Scientist: The target is an Activator of Hsp90 ATPase homologue 1/2-like C-terminal domain-containing protein from Pseudomonadota.

Target sequence: MSDGAQFTHAHMVRFERHLPGPPAQAWGYLAEPGRLPGWYGDGRIEPRVGGAVSLMGGHIRGVVTQWQPPGRLAYTWNVYNPGDATSPYPESYVILTLAPTAEGTTFTLEHLPVLESFVKLNAMGWHTFVDMVDAAVRGEAVQGRDHYMAQNAQRYGVDLGNRPG

Starting minibinder: MTIEEVIVNGIADFLDSQVPGFSDYILDYELEIELIDEDDEGGKTYLVRFSAETPLVGPVTLDLEVYVSADNEVEVERTN

Backbone model:
């Protein structure tokens, strides 16, 4: 057995989508959680490097690491379950880019590292977010989160079932 | 209400007290319940393993101690 380093893997969830219009038309849906209230809840992203990130009532907390409107937003991602004083999970990173093209904008979303046990829900959840952003940018009525989530749960093999209350 | 429904409702209240709106993010949950004590007033204490899935995160598991009074008043404490 070698006593050297072992090279292994970490998951990254990545989406790439073409959006109509320039990056500035999409930017607010990525940077301002109130623009998609059915997704982030009462979320907040302070618009500066070092700004606080709080999503889903504080279940997700982080810090903005890159703020380059209208083309690049990155922040850290730390999962706090109810009652956690500190996150018991590795910190991860979300990177969102909007790059102009001749015919619109290429939107890229990357989340890394994603724990193996989170991969299906992570992919389903981000796909739902991307669907909502896409609808909003196109000027379509943005359906509720559950509408898109039901389609994406089926796509990724996630069972939606029991909810409290 | 069943005892399971009483416990789940109390757990939801606990979760929301720690993370506002958390119970509204739950997509699916599973519950394992073990009765561990009864007091002289008809109250019962359970160990509960509560597993939940939320958007982007999960499944996550919380270990809880749940007291249910004879009048179905619920107190929840996280043990992990």
């Amino acid at each position: 057995m070698s006593d050297g380093a072992q090279f292994t893997h970490a998951h990254m969830v990545r989406f790439e989508r073409h959006l109509p219009g320039p990056p500035a038309q999409a930017w607010g849906y990525l940077a301002e959680p109130g623009r998609l209230p059915g997704w982030y809840g009462d979320g907040r992203i302070e618009p500066r490097v070092g700004g606080a990130v709080s999503l889903m009532g504080g279940h997700i907390r982080g810090v903005v690491t890159q703020w380059q409107p209208p083309g690049r937003l990155a922040y850290t991602w730390n999962v706090y379950n109810p009652g956690d004083a500190t996150s018991p999970y590795p910190e991860s990173y979300v990177i969102l880019t909007l790059a102009p093209t001749a015919e619109g904008t290429t939107f890229t979303l990357e989340h890394l590292p994603v724990l193996e046990s989170f991969v299906k829900l992570n992919a389903m959840g981000w796909h739902t977010f991307v669907d909502m952003v896409d609808a909003a940018v196109r000027g379509e009525a943005v359906q509720g989160r559950d509408h898109y989530m039901a389609q994406n749960a089926q796509r990724y093999g996630v069972d939606l079932g029991n909810r409290p209350g | 209400m069943t005892i399971e429904e009483v416990i789940v409702n109390g757990i939801a209240d606990f979760l929301d007290s720690q993370v506002p709106g958390f119970s509204d993010y739950i997509l699916d949950y599973e519950l394992e319940i073990e009765l561990i004590d009864e007091d002289d007033e008809g109250g019962k204490t359970y160990l509960v393993r509560f597993s939940a899935e939320t958007p982007l995160v999960g499944p996550v598991t919380l270990d809880l101690e749940v007291y249910v009074s004879a009048d179905n008043e619920v107190e929840v404490e996280r043990t992990n």

Colleague: All structures and binding outcomes here are computed, not measured.

Scientist: In the binder, Q18 touches target P82 and G83, and Y25 touches target M56. Does Q18→L + Y25→W make a better or worse binder?

Colleague: A far worse one, by prediction. No reliable pose emerges, so the cause is unclear.

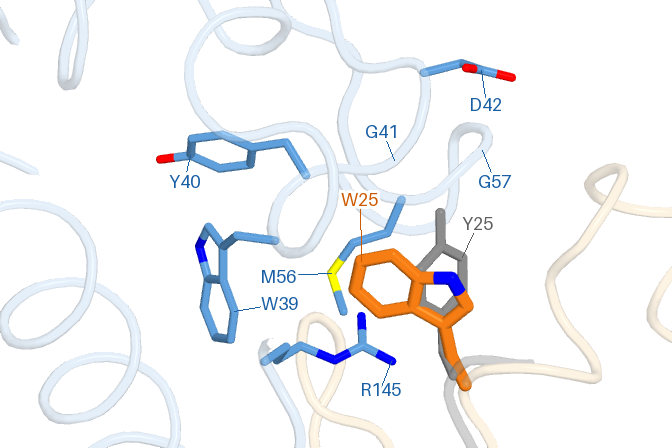
Y25→W overlaid on the earlier pose, with the old side chain gray, the new orange, and target residues including Y40 and M56 blue. Each close-up shows one of several predicted models, with close polar atoms joined by dashes; some don't hold up in repeat predictions, and the text doesn't count them.

Scientist: Binder L27 touches target M124, M149 and L160 and bonds to G161's backbone. How does L27→R stack up against the start?

Colleague: Far behind in predicted binding, with no dependable pose. That greasy patch probably disfavors a charge.

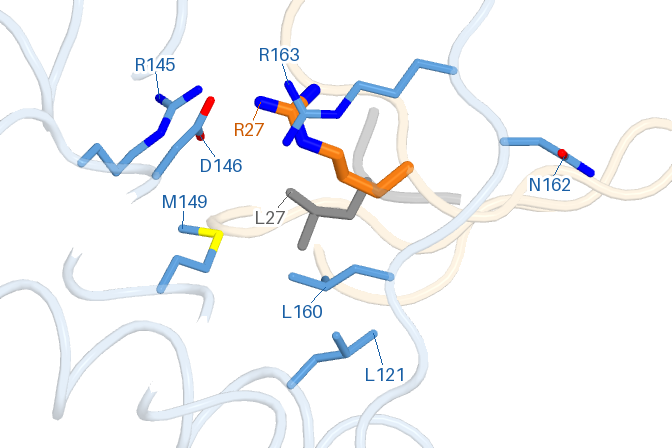
L27→R overlaid on the earlier pose, near target M149, L160 and R163.

Scientist: Binder F14 has no steady target contact. Is F14→W deleterious?

Colleague: No, it is predicted to be advantageous and becomes the current lead. The larger ring reaches target P82 and G83, which likely explains the gain.

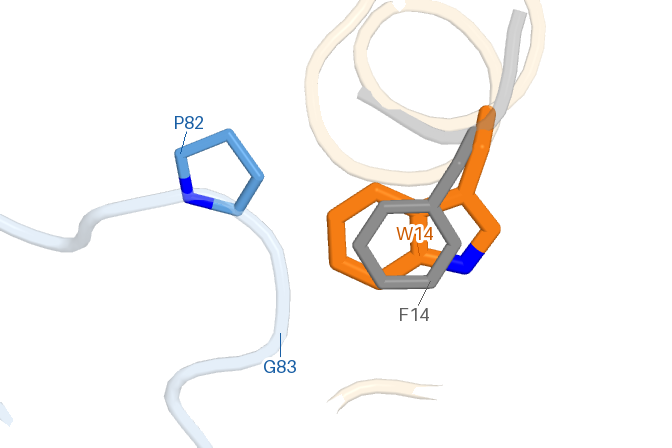
F14→W beside target P82 and G83.

Scientist: Binder L15 touches target P82, while R78 bonds to that proline's backbone, touches G83 and forms a salt bridge with D84. Is L15→F + R78→K better or worse?

Colleague: Worse, as modelled. Phenylalanine still touches P82, and lysine keeps the salt bridge but loses the hydrogen bond. That may matter, though either substitution could be responsible.

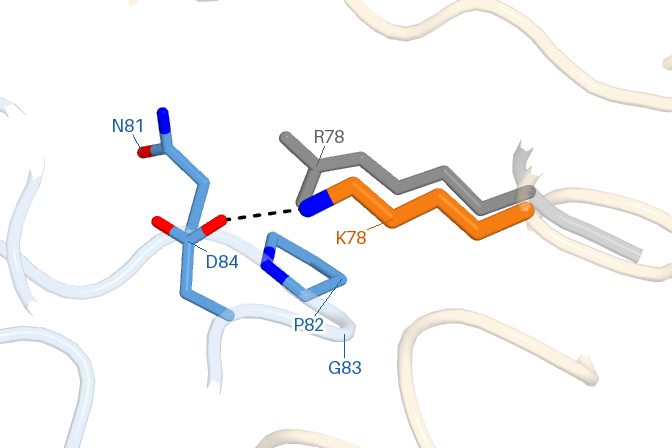
R78→K beside target P82, G83 and D84.

Scientist: V8, in the binder's helix, rests on target P164. How does V8→I compare?

Colleague: Roughly level in prediction, so valine stays. Isoleucine meets the same proline, apparently adding little.

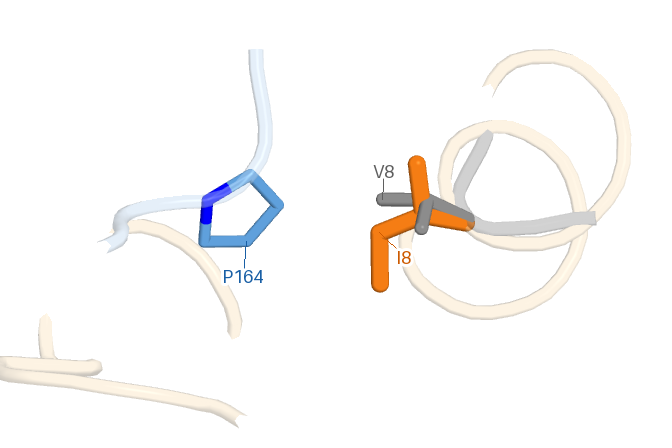
V8→I beside target P164.

Scientist: Binder loop residue V19 touches target G57, H59 and P82. Does V19→N harm binding?

Colleague: Yes, severely, in the prediction, leaving no trustworthy pose. A polar amide probably replaces valine's nonpolar packing poorly.

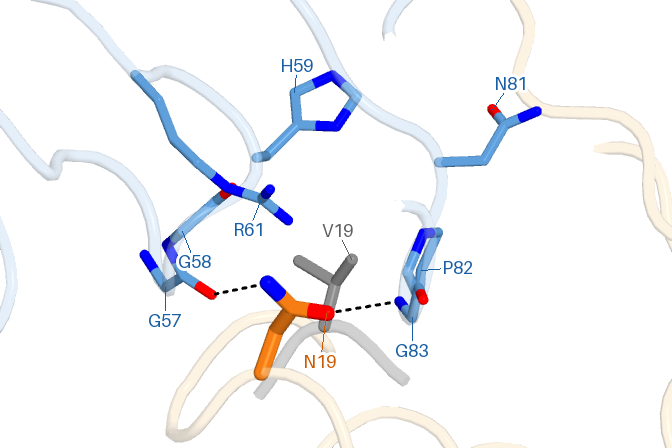
V19→N near target G57, H59 and P82.

Scientist: Binder F22 touches target H59 and P82, and binder D28 touches target G161 and bonds to N162. Is F22→N + D28→A a step up or down?

Colleague: A large predicted step down, without a convincing pose. Lost aromatic packing and a lost side-chain hydrogen bond are both plausible causes.

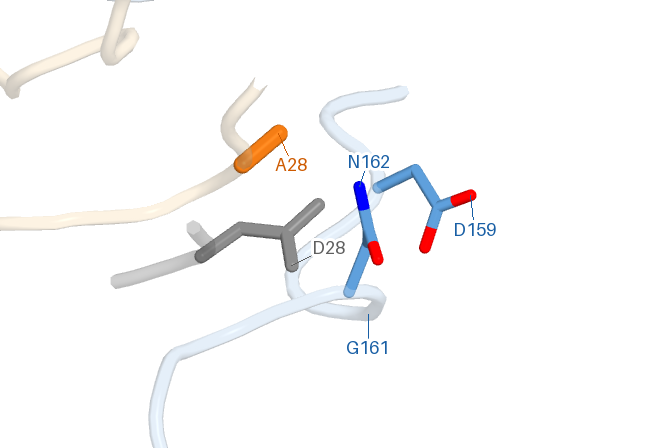
D28→A near target D159, G161 and N162.

Scientist: Binder W14 covers target P82 and G83, and binder V60 meets target N81. Where does W14→M + V60→T stand against the current lead?

Colleague: Far behind, as computed. Threonine retains N81, but methionine makes no steady contact. Losing tryptophan probably contributes, given its earlier benefit.

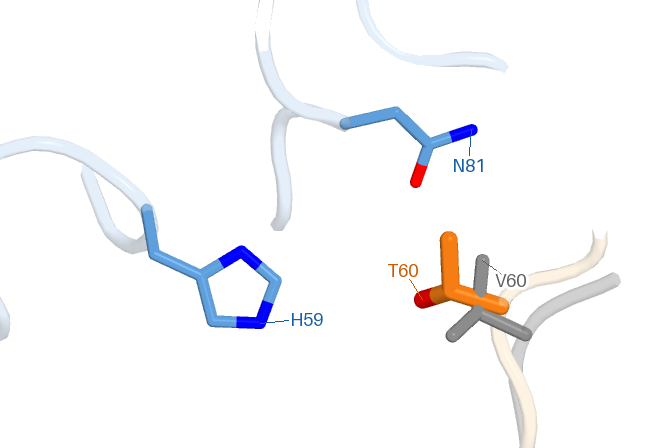
V60→T near target H59 and N81.

Scientist: Binder P55 lies against target W39. Is P55→T deleterious?

Colleague: Yes, by prediction. Threonine still touches W39, but binder L56 loses its backbone bond to target L121. Proline may help shape this loop.

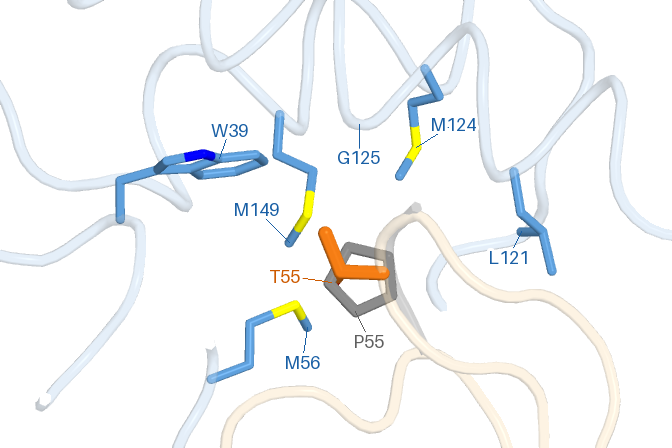
P55→T near target W39, L121 and M149.

Scientist: V57, on a binder strand, contacts target H59, V79 and F118. Does V57→Q help or hurt?

Colleague: It hurts predicted binding. Glutamine trades target H59 for Y89, perhaps because it is too long for this spot.

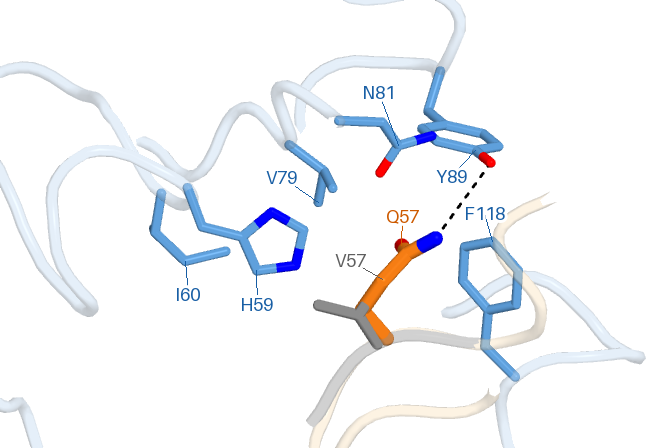
V57→Q among target H59, V79, Y89 and F118.

Scientist: With binder L15 on target P82 and that same valine in place, how does L15→A + V57→T stack up?

Colleague: Ahead in prediction, making it the current lead. Alanine keeps P82, while threonine touches target M56, H59, I60 and V79. Its valine-like shape may fit where glutamine's does not, but neither substitution is tested alone.

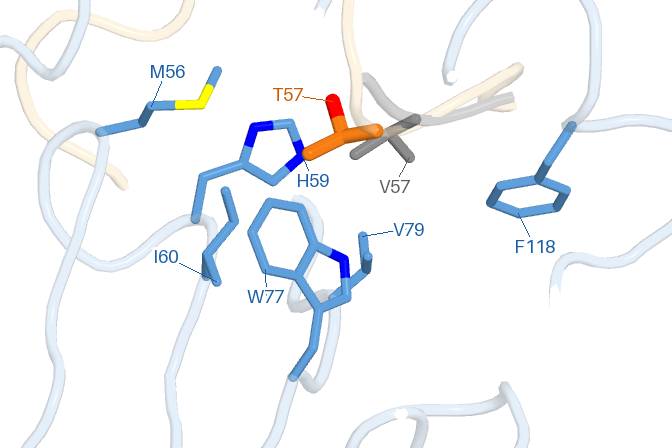
V57→T among target M56, H59, I60 and V79.

Scientist: Binder E53 touches target L121, and binder V60 touches target N81. Is E53→D + V60→L harmful?

Colleague: No, this step improves modelled binding, and both substitutions carry forward. Each keeps its partner, and binder T57 gains a hydrogen bond to target H59, so the benefit may be indirect.

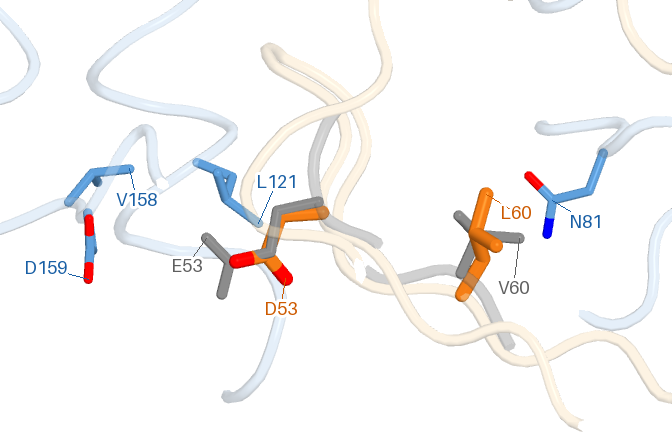
E53→D + V60→L near target L121 and N81.

Scientist: Binder Y29 lies along target N162, R163 and P164, with a backbone bond to N162, while binder L60 meets target N81. Is Y29→E + L60→S better or worse?

Colleague: Much worse, the predictions say. Glutamate has no stable contact and serine only grazes N81, so lost packing at either site could explain it.

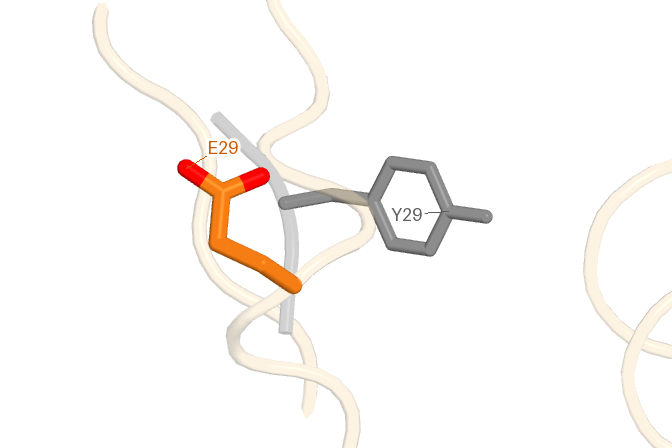
Y29→E with the old binder overlaid on the new pose and no target residue close enough to draw.

Scientist: How does changing only that leucine on target N81, with L60→Q, compare with the current lead?

Colleague: It falls behind in prediction, despite hydrogen bonding to N81. Nonpolar packing seems preferable here.

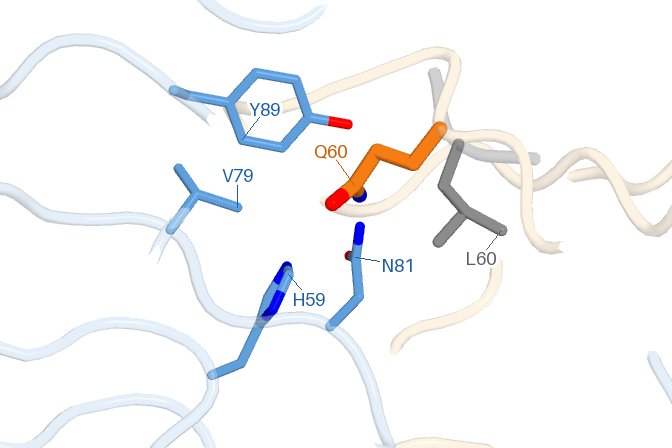
L60→Q near target H59, V79 and N81.

Scientist: Binder R78 still engages target P82, G83 and D84. Is R78→I deleterious?

Colleague: Yes, strongly, as modelled. Isoleucine keeps only G83, suggesting that arginine's salt bridge and hydrogen bond matter.

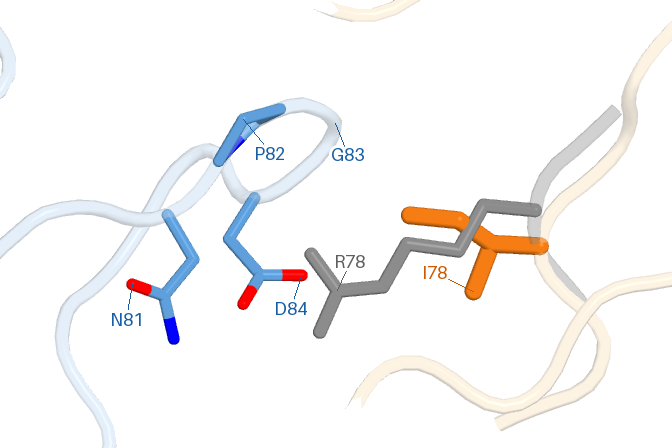
R78→I beside target P82, G83 and D84.

Scientist: Binder P55 now touches target M149. Binder L56 sits among target Y40, W77, G125 and W126, its backbone bonding to L121 and N122. Does P55→F + L56→I make a better or worse binder?

Colleague: Neither; predicted binding stays comparable, and the current lead stands. Phenylalanine adds target M124, G125, T128 and R145, while isoleucine swaps Y40 for M56 and loses the L121 bond. Gains and losses may cancel.

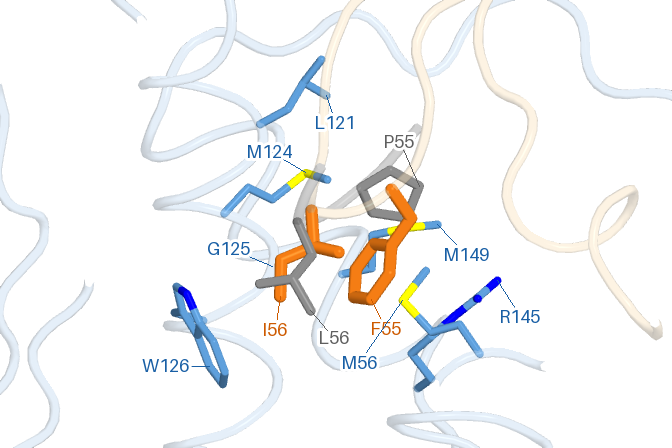
P55→F + L56→I near target M124, G125, W126 and M149.

Scientist: Binder A12 touches target P164, and binder R78 holds the target's P82 to D84 loop. How does A12→Y + R78→W fare?

Colleague: Far behind, by prediction. Tyrosine keeps P164, and tryptophan lies against G83 and D84 without arginine's polar bonds. That loss is the likely cause, though tyrosine may contribute.

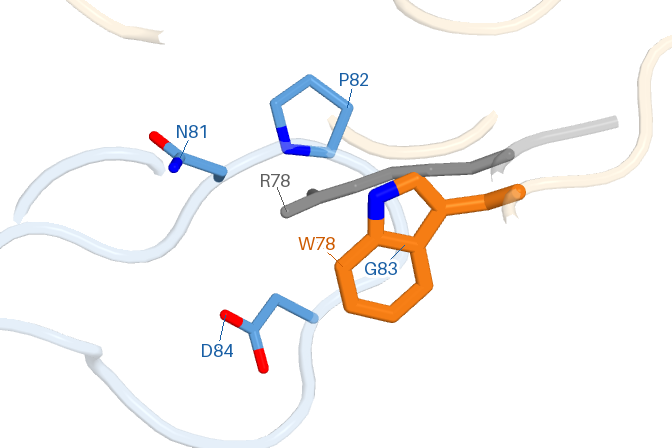
R78→W beside target P82, G83 and D84.

Scientist: Which design is best overall?

Colleague: The one carrying F14→W + L15→A + E53→D + V57→T + V60→L. Its predicted binding is far better than the start's, and its interface is modelled with confidence.

Final sequence: MTIEEVIVNGIADWADSQVPGFSDYILDYELEIELIDEDDEGGKTYLVRFSADTPLTGPLTLDLEVYVSADNEVEVERTN

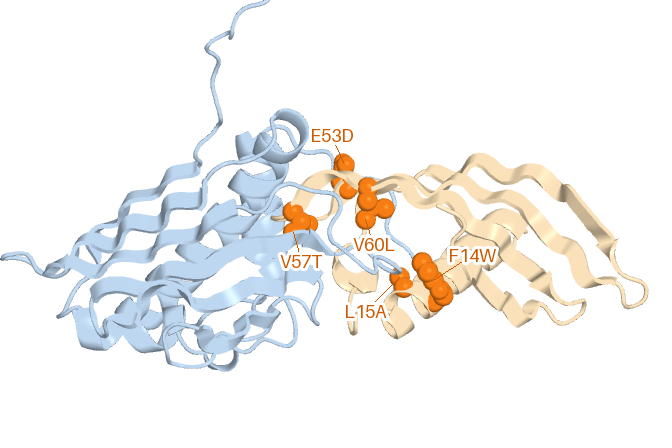
The final complex, with the target pale blue, the binder pale orange and side chains that differ from the start as orange spheres.

Scientist: What does this target want from a binder?

Colleague: The predictions favor surrounding target P82 with hydrophobic binder residues, namely W14, V19 and probably F22, while binder R78 bonds to that loop's backbone and pairs with target D84. They also favor a compact side chain such as threonine at binder position 57, against target H59, and leucine at 60, against target N81.

Along the target's tail, from L160 to P164, they favor nonpolar L27 and probably aromatic Y29 in the binder, supported by backbone hydrogen bonds. Binder P55 and L56 present a hydrophobic loop to target M149, W77 and W126, though phenylalanine and isoleucine together do about as well.

In the binder, the predictions disfavor asparagine at 19, arginine at 27, threonine at 55, glutamine at 57 or 60, and giving up arginine at 78.